Student: The target is phage tail protein E from Desulfovibrio: MEPIVIKLTVPLTHGAETITELRITRRPTAGDLRGVKISELTFDDIITVASRLVALPPSVLNTMDLSDFTELSGVIGAFFGSGQPTGMTL

The starting antibody Fv, with its heavy chain (HC) and light chain (LC) each numbered sequentially, is: VH: EVQLVQSGAEVKKPGESLKISCKASGYTSTPSFIGWVRQMPGKGLEWMGIILVSWSVARYSPSFQGQVTISADKSISTAYLQWSSLKASDTAMYYCARARNLLSPFRYWGQGTLVTVSS VL: DIQMTQSPSSLSASVGDRVTITCQASQDVFFFLNWYQQKPGKAPKLLIYDASKLQTGVPSRFSGSGSGTDFTLTISSLQPEDIATYYCQQVSLSHGTTFGQGTKVEIK

Here is the predicted structure of the unmutated complex.
């Protein structure tokens, strides 16, 4: 499966590595949403889901430029309502 | 420059199927989301849903969940809106529009596809 | 579900008038609120995004303000070419996207 690539406007640092893009390489599972209340998402919830999907610690993602984080959040939001036969607005 | 070109107007009868298209062209280096918006004659804009084209992951408005299918073919940068059985109440203008992500505005819009369903 | 209510539904104003259109969300949408202009027979056009940011190429007489649940689009001096219907749009990860019902603006 071809990864979803998000190019960062402000690079991240993780250890000795400089990160210039984030990669989502798999569809999320129910486990990726564990502990997350989709109807009342908080910033901590978004960081938690993002951390699981891009395989970076929350401490690294907390240093993202806000515009980059907004883009990442908006990309992963595609998975919050997909395929559910419900009256809820996931 | 990003452009969205929609398939031409359709005149259909109730019960027929229909698939309309929205082809994106121009430079894009980021994930592409294509939304579908209905406008019934003389009425406002209604968000139907949106698709991440590269992974064909669709998300629907509750009002349209189960009523239409949103799909994509990433190899030709095209999104689709599809009905299995049209109703007269599906008569409307249908726009596609592009956003960078779900929190972004729709910056680019197709020209619209008029769908007329009448016996 | 987030409901978006625009006021007024329609208005008539003279050229040069200050026009104010409001949009109220049923829940907090923070600053994720956009404004579009639609002229008859045409696709919508983005005017304002993220509550207050002016889209490139949009005249500076257009401005947006607000956050949370209450938002305003202002046309500081109405021009003949501003005859259109205006829509607000909220975007949300939890609740998807909703447009307001529209505000039709006419010249007296």
């Amino acid at each position: 499966m071809e990864p979803i690539v998000i190019k960062l406007t402000v690079p991240l640092t993780h250890g000795a590595e400089t990160i210039t893009e984030l990669r989502i390489t798999r569809r999320p599972t129910a486990g990726d949403l564990r502990g997350v209340k989709i109807s009342e998402l908080t910033f901590d919830d978004i960081i938690t889901v993002a951390s699981r999907l891009v395989a970076l610690p929350p401490s690294v993602l907390n240093t993202m430029d806000l515009s980059d984080f907004t883009e990442l959040s908006g990309v992963i939001g595609a998975f919050f309502g997909s395929g559910q036969p419900t009256g809820m607005t996931l | 420059e990003v452009q969205l070109v929609q398939s031409g107007a359709e005149v259909k009868k109730p019960g027929e199927s229909l698939k309309i298209s929205c082809k994106a062209s121009g430079y894009t280096s980021t994930p592409s989301f294509i939304g579908w918006v209905r406008q019934m004659p003389g009425k406002g804009l209604e968000w139907m849903g949106i698709i991440l084209v590269s992974w064909s992951v669709a998300r629907y408005s509750p009002s349209f969940q189960g009523q239409v299918t949103i799909s994509a073919d990433k190899s030709i940068s095209t999104a689709y809106l599809q009905w299995s059985s049209l109703k007269a109440s599906d008569t409307a203008m249908y726009y596609c529009a592009r956003a960078r992500n779900l929190l972004s505005p729709f910056r680019y819009w197709g020209q619209g596809t008029l769908v007329t369903v009448s016996s | 579900d987030i409901q978006m209510t625009q006021s007024p539904s329609s208005l008539s104003a003279s050229v040069g008038d200050r026009v104010t259109i409001t949009c109220q969300a049923s829940q907090d949408v923070f600053f994720f609120l956009n404004w579009y202009q639609q002229k008859p027979g045409k696709a919508p056009k983005l005017l304002i995004y993220d509550a207050s940011k002016l889209q490139t190429g949009v005249p500076s007489r257009f401005s947006g303000s607000g956050s949370g649940t209450d938002f305003t689009l202002t046309i500081s001096s109405l021009q003949p070419e501003d005859i259109a219907t205006y829509y607000c749009q909220q975007v949300s990860l939890s609740h998807g996207t909703t447009f307001g019902q529209g505000t039709k603006v006419e010249i007296k």

All structures and binding effects here are computed predictions, not experimental measurements.

What happens with HC Trp55→Tyr and LC Leu93→Tyr together?

Tutor: Trp55, in CDR-H2, lies against target Met1, Ile4, Ile24 through Arg27, and Phe79, and hydrogen-bonds to the Glu2 backbone. Leu93, in CDR-L3, touches target Ile46 and Ser73. This variant is predicted to bind far more weakly, with no reliable placement. Tyrosine may underfill the tryptophan's site, but either mutation could be responsible.

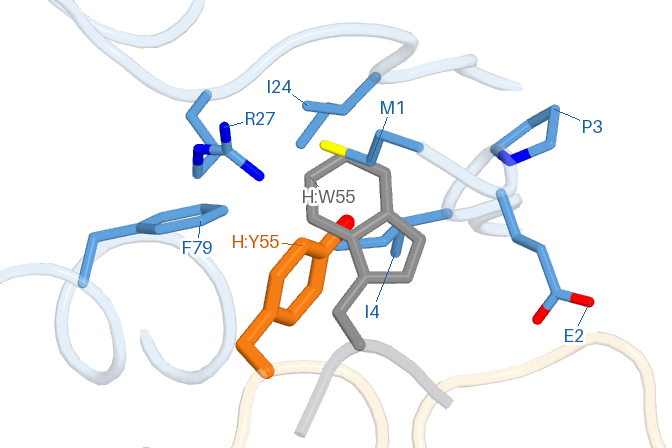
HC Trp55→Tyr near target Met1, Ile4, Arg27 and Phe79, with the old side chain gray, the new one orange and target residues blue. Each close-up shows one of several predicted models, with close polar atoms joined by dashes; the text follows the consensus of the predictions, so the two can differ.

Student: And LC Leu93→Phe alone, beside target Ile46 and Ser73?

Tutor: It is expected to reduce affinity. The ring keeps Ile46 and reaches Leu41 and Gly77, but loses Ser73, while HC Leu52 leaves target Ile4. Accommodating it in this background may shift the interface.

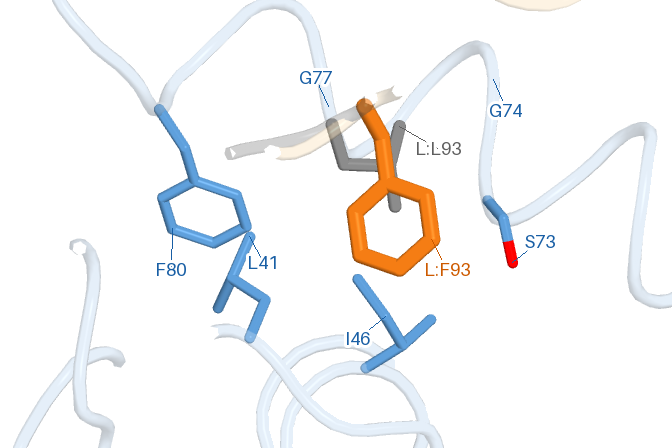
LC Leu93→Phe with target Leu41, Ile46, Ser73 and Gly77.

Student: What about HC Leu103→Ile in CDR-H3?

Tutor: Leu103 rests on Thr70 and Gly74 of a target helix. The swap is expected to hurt. Isoleucine retains only Thr70, and LC Ser94 loses its hydrogen bond to the target's Ile38 backbone. Branching closer to the backbone probably fits this helix less well.

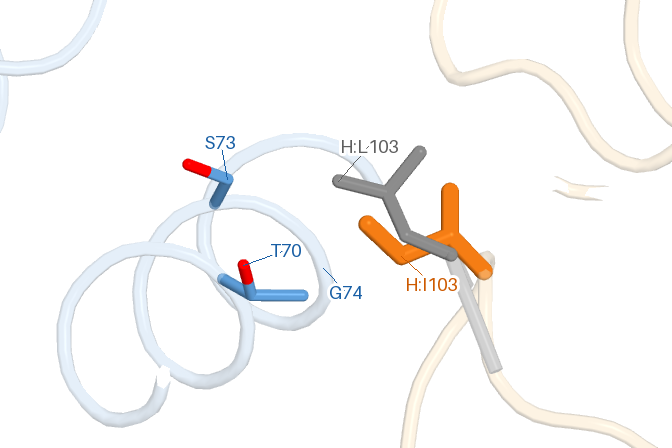
HC Leu103→Ile with target Thr70, Ser73 and Gly74.

Student: HC Leu52 touches Ile4 on a target strand. How does Leu52→Lys fare?

Tutor: Much weaker binding is predicted, and the complex has no dependable structure. Placing a charge against that hydrophobic side chain is probably costly.

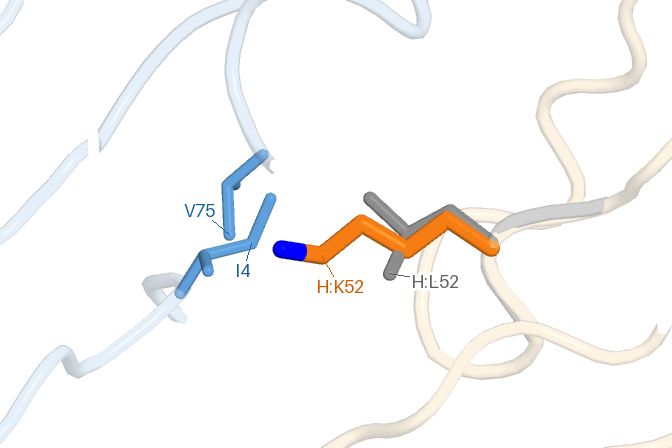
HC Leu52→Lys laid onto the earlier design's pose, with target Ile4 and Val75.

Student: Suppose we pair HC Pro31→Leu with HC Leu102→Lys?

Tutor: Pro31, in CDR-H1, contacts target Ile4 and Val75. Leu102 sits against target Gly74 and Gly77, with a backbone-to-backbone hydrogen bond to Gly74. The pair is predicted to bind more weakly. Lys102 keeps those contacts and adds hydrogen bonds to the Gly77 and Phe80 backbones, while Leu31 trades Ile4 for Glu71. HC Phe33, Leu52 and Val57 each lose a hydrophobic contact, which may outweigh the new bonds. The two mutations' effects cannot be separated.

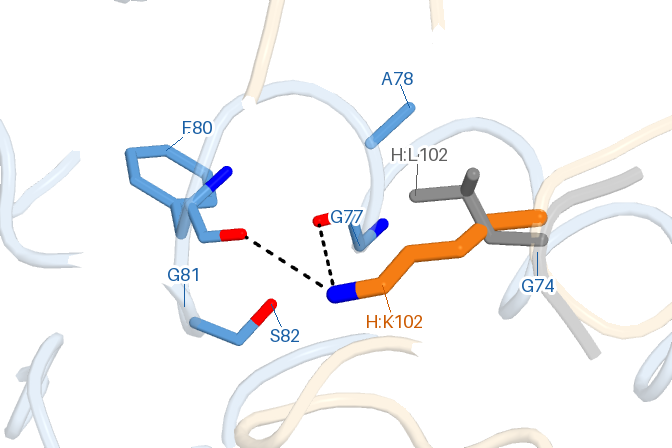
HC Leu102→Lys with target Gly74, Gly77 and Phe80.

Student: What does HC Phe33→Ser do?

Tutor: Phe33 covers target Val75 and Ala78. Serine is expected to reduce affinity sharply, and no trustworthy binding arrangement emerges. A small polar residue probably leaves this nonpolar stretch of helix uncovered.

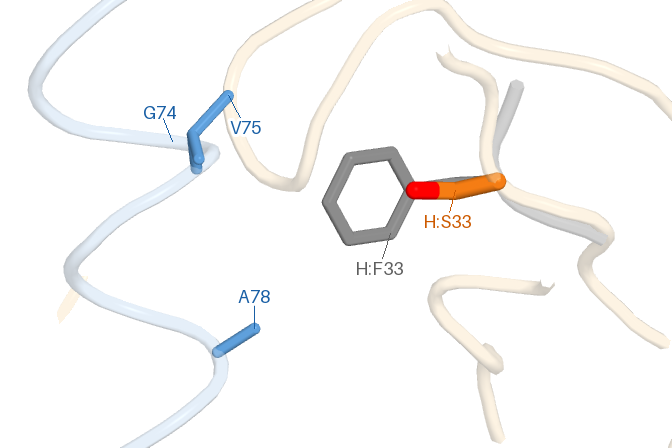
HC Phe33→Ser with target Gly74, Val75 and Ala78.

Student: How about HC Ala58→Ile with LC Phe32→Lys?

Tutor: Ala58 only grazes target Ser82, and Phe32, in CDR-L1, leans on target Thr70. This variant is predicted to bind more tightly and becomes the baseline. Ile58 forms a backbone-to-backbone hydrogen bond with target Gly83, and Lys32 still touches Thr70. HC Asn101 gains a hydrogen bond to target Glu71, although HC Arg59 and LC Ser94 lose theirs to the target backbone. The loops may settle more favorably, but neither mutation can be credited alone.

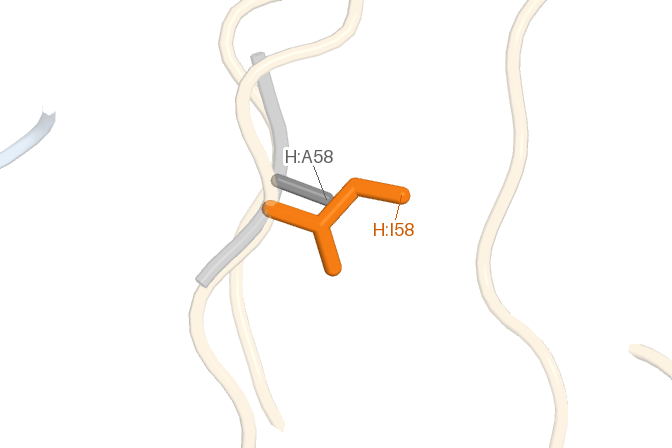
HC Ala58→Ile, with no target residue close enough to be drawn.

Student: HC Arg100 forms a salt bridge with target Glu71. What about Arg100→Ser?

Tutor: That is expected to hurt. Serine still hydrogen-bonds to Glu71, but a neutral hydroxyl probably cannot replace the attraction between opposite charges.

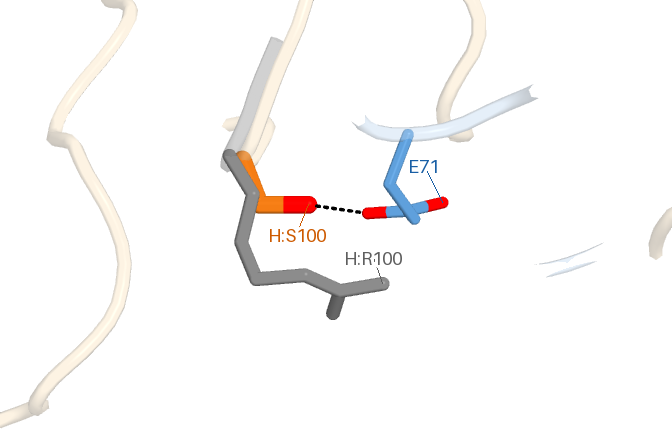
HC Arg100→Ser with target Glu71.

Student: And HC Arg59→Tyr?

Tutor: In this baseline, Arg59 lies against Gly81 in a target loop. With tyrosine, binding is predicted to be far weaker. The new residue hydrogen-bonds to the backbones of target Gly77, Ala78 and Gly81, yet HC Leu52 loses Ile4, and HC Trp55 loses Ile24 and Thr25. The rigid ring may make its local gains by displacing the rest of CDR-H2.

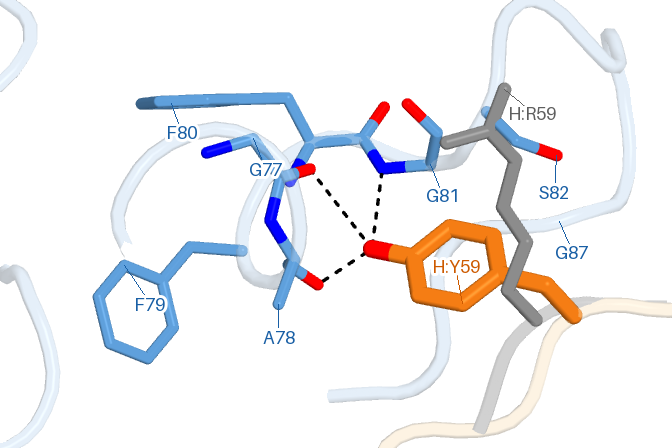
HC Arg59→Tyr with target Gly77, Ala78 and Gly81.

Student: LC Ser94 now has no lasting target contact. What comes of Ser94→Asn?

Tutor: It is expected to enhance affinity, so it joins the baseline. Asparagine touches target Glu40 and Leu41 and hydrogen-bonds to the Leu41 backbone, while LC Leu93 regains target Ile46. The longer polar side chain seems to secure CDR-L3 against this target loop.

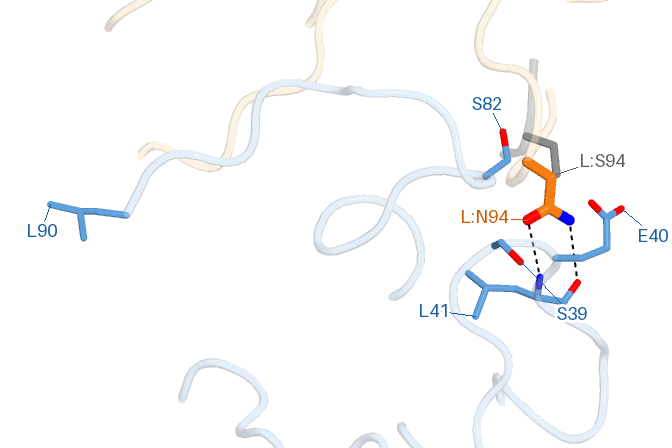
LC Ser94→Asn with target Ser39, Glu40 and Leu41.

Student: What about LC Leu93→Phe on this baseline?

Tutor: Leucine again touches target Ile46 and Ser73. This time the variant is predicted to bind more tightly, and the mutation is kept. Phenylalanine holds both contacts and adds Leu41, Ile76, Gly77 and Phe80, filling a largely hydrophobic site. Neighboring LC Asn94 may position the ring better than before, though HC Ile58 and LC Lys32 are also new since the earlier attempt.

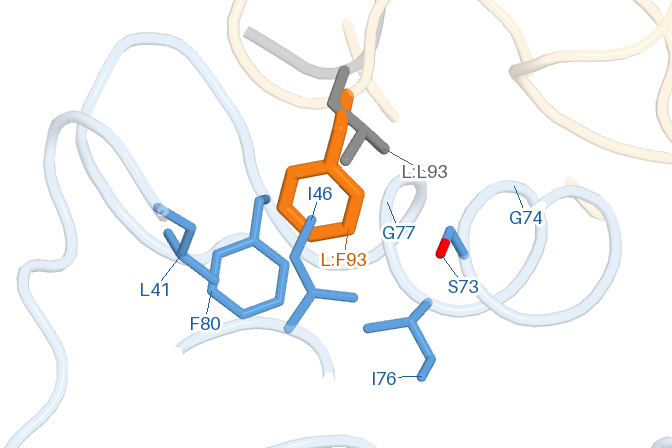
LC Leu93→Phe with target Leu41, Ile46, Ile76 and Phe80.

Student: Suppose we combine HC Arg59→Pro and HC Arg100→Ser?

Tutor: Arg59 now hydrogen-bonds to the target's Gly77 and Phe80 backbones and contacts Ala78, Phe80 and Gly81. Arg100 pairs with Glu71. Replacing both is expected to hurt badly, and the binding geometry becomes uncertain. Ser100 was already unfavorable alone, and proline, which cannot donate hydrogen bonds, probably adds to the damage.

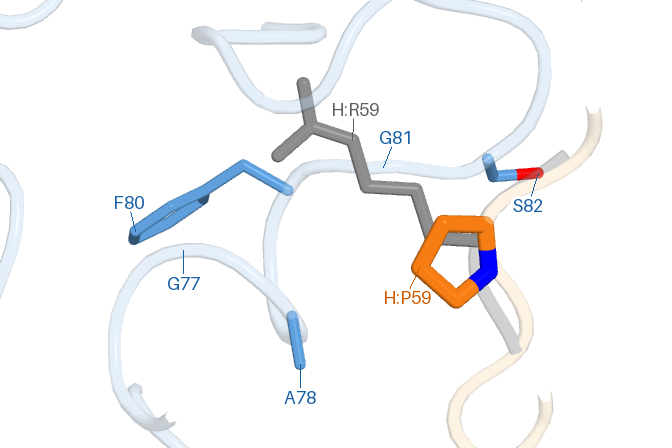
HC Arg59→Pro with target Gly77, Ala78, Phe80 and Gly81.

Student: What does LC Ser52→Asp do?

Tutor: Ser52, in CDR-L2, makes no persistent target contact. Predicted affinity is essentially unchanged, so the baseline keeps serine. Aspartate finds no partner either, which probably explains the indifference.

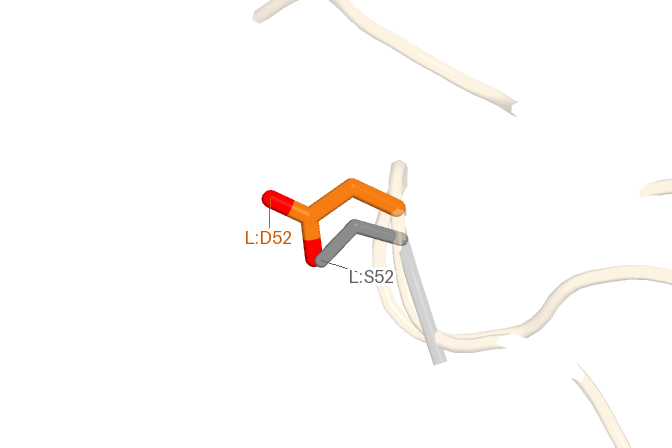
LC Ser52→Asp, with no target residue close enough to be drawn.

Student: And HC Ala99→Gly with LC Thr97→Ile?

Tutor: These sit in CDR-H3 and CDR-L3, and neither consistently touches the target. Together they are expected to help, and both enter the baseline. The new residues also stay clear of the target, and HC Pro31 loses target Ile4, so contacts do not explain the gain. An indirect effect on loop shape is possible, from either mutation.

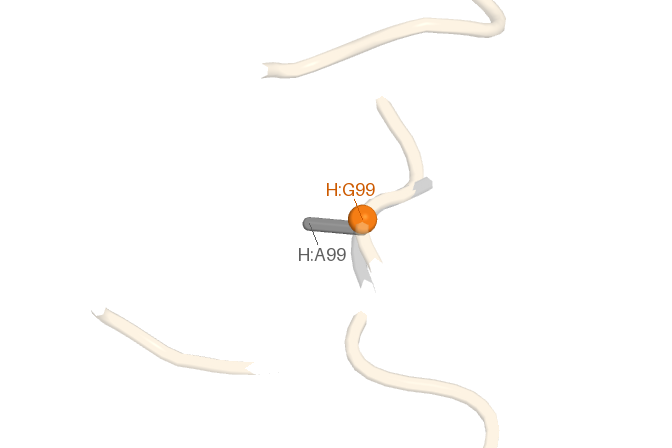
HC Ala99→Gly, with no target residue close enough to be drawn.

Student: How do HC Trp55→Leu and LC Asn94→Gln fare together?

Tutor: Trp55 retains its broad contacts, including target Ile4, Arg27 and Phe79. Asn94 touches target Glu40 and bonds to the Leu41 backbone. The variant is predicted to bind much more weakly, without a credible docked structure. Leucine lacks the indole's surface and hydrogen-bond donor, and glutamine may overreach, but their shares of the loss are unknown.

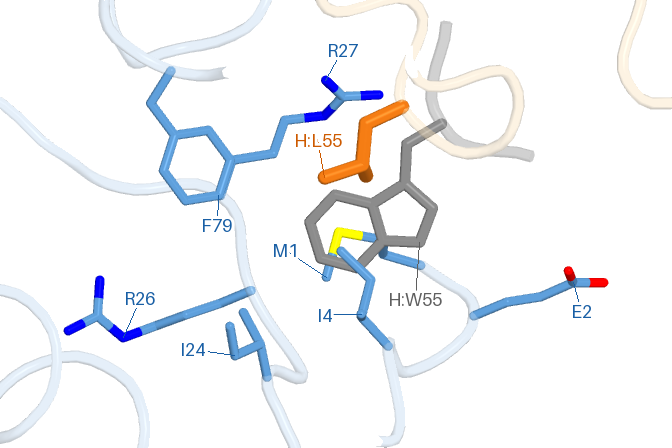
HC Trp55→Leu with target Met1, Ile4, Arg27 and Phe79.

Student: Which design is best overall?

Tutor: The current baseline, carrying HC Ala58→Ile and Ala99→Gly, plus LC Phe32→Lys, Leu93→Phe, Ser94→Asn and Thr97→Ile. It is predicted to bind far more tightly than the start, with a confidently modelled interface.

Its sequence is: VH: EVQLVQSGAEVKKPGESLKISCKASGYTSTPSFIGWVRQMPGKGLEWMGIILVSWSVIRYSPSFQGQVTISADKSISTAYLQWSSLKASDTAMYYCARGRNLLSPFRYWGQGTLVTVSS VL: DIQMTQSPSSLSASVGDRVTITCQASQDVFFKLNWYQQKPGKAPKLLIYDASKLQTGVPSRFSGSGSGTDFTLTISSLQPEDIATYYCQQVSFNHGITFGQGTKVEIK

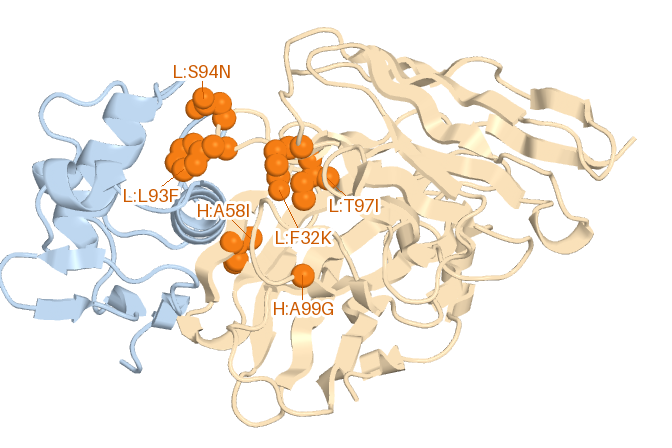
The final complex, with the target pale blue, the binder pale orange and side chains that differ from the start as orange spheres.

Student: So what does this target want from a binder?

Tutor: The predictions favor hydrophobic coverage around its Thr70–Phe79 helix and nearby Ile4: an aromatic ring at HC 33, and leucines at HC 52 and 103. HC Trp55 makes the broadest contacts and looks worth preserving, though it was only replaced alongside other mutations.

They also favor specific polar partners: HC Arg100 and Asn101 for target Glu71, HC Arg59 for the Gly77 and Phe80 backbones, and LC Asn94 for the Leu41 backbone. The backbone of HC 102 pairs with target Gly74. LC Phe93 suits the site around target Leu41, Ile46 and Phe80, but was favorable only with the earlier mutations in place.

They argue against a charge at HC 52, a small polar residue at HC 33, early branching at HC 103, a rigid ring at HC 59 and losing the positive charge at HC 100. Extra hydrogen bonds are not expected to help when they come at the cost of hydrophobic packing elsewhere.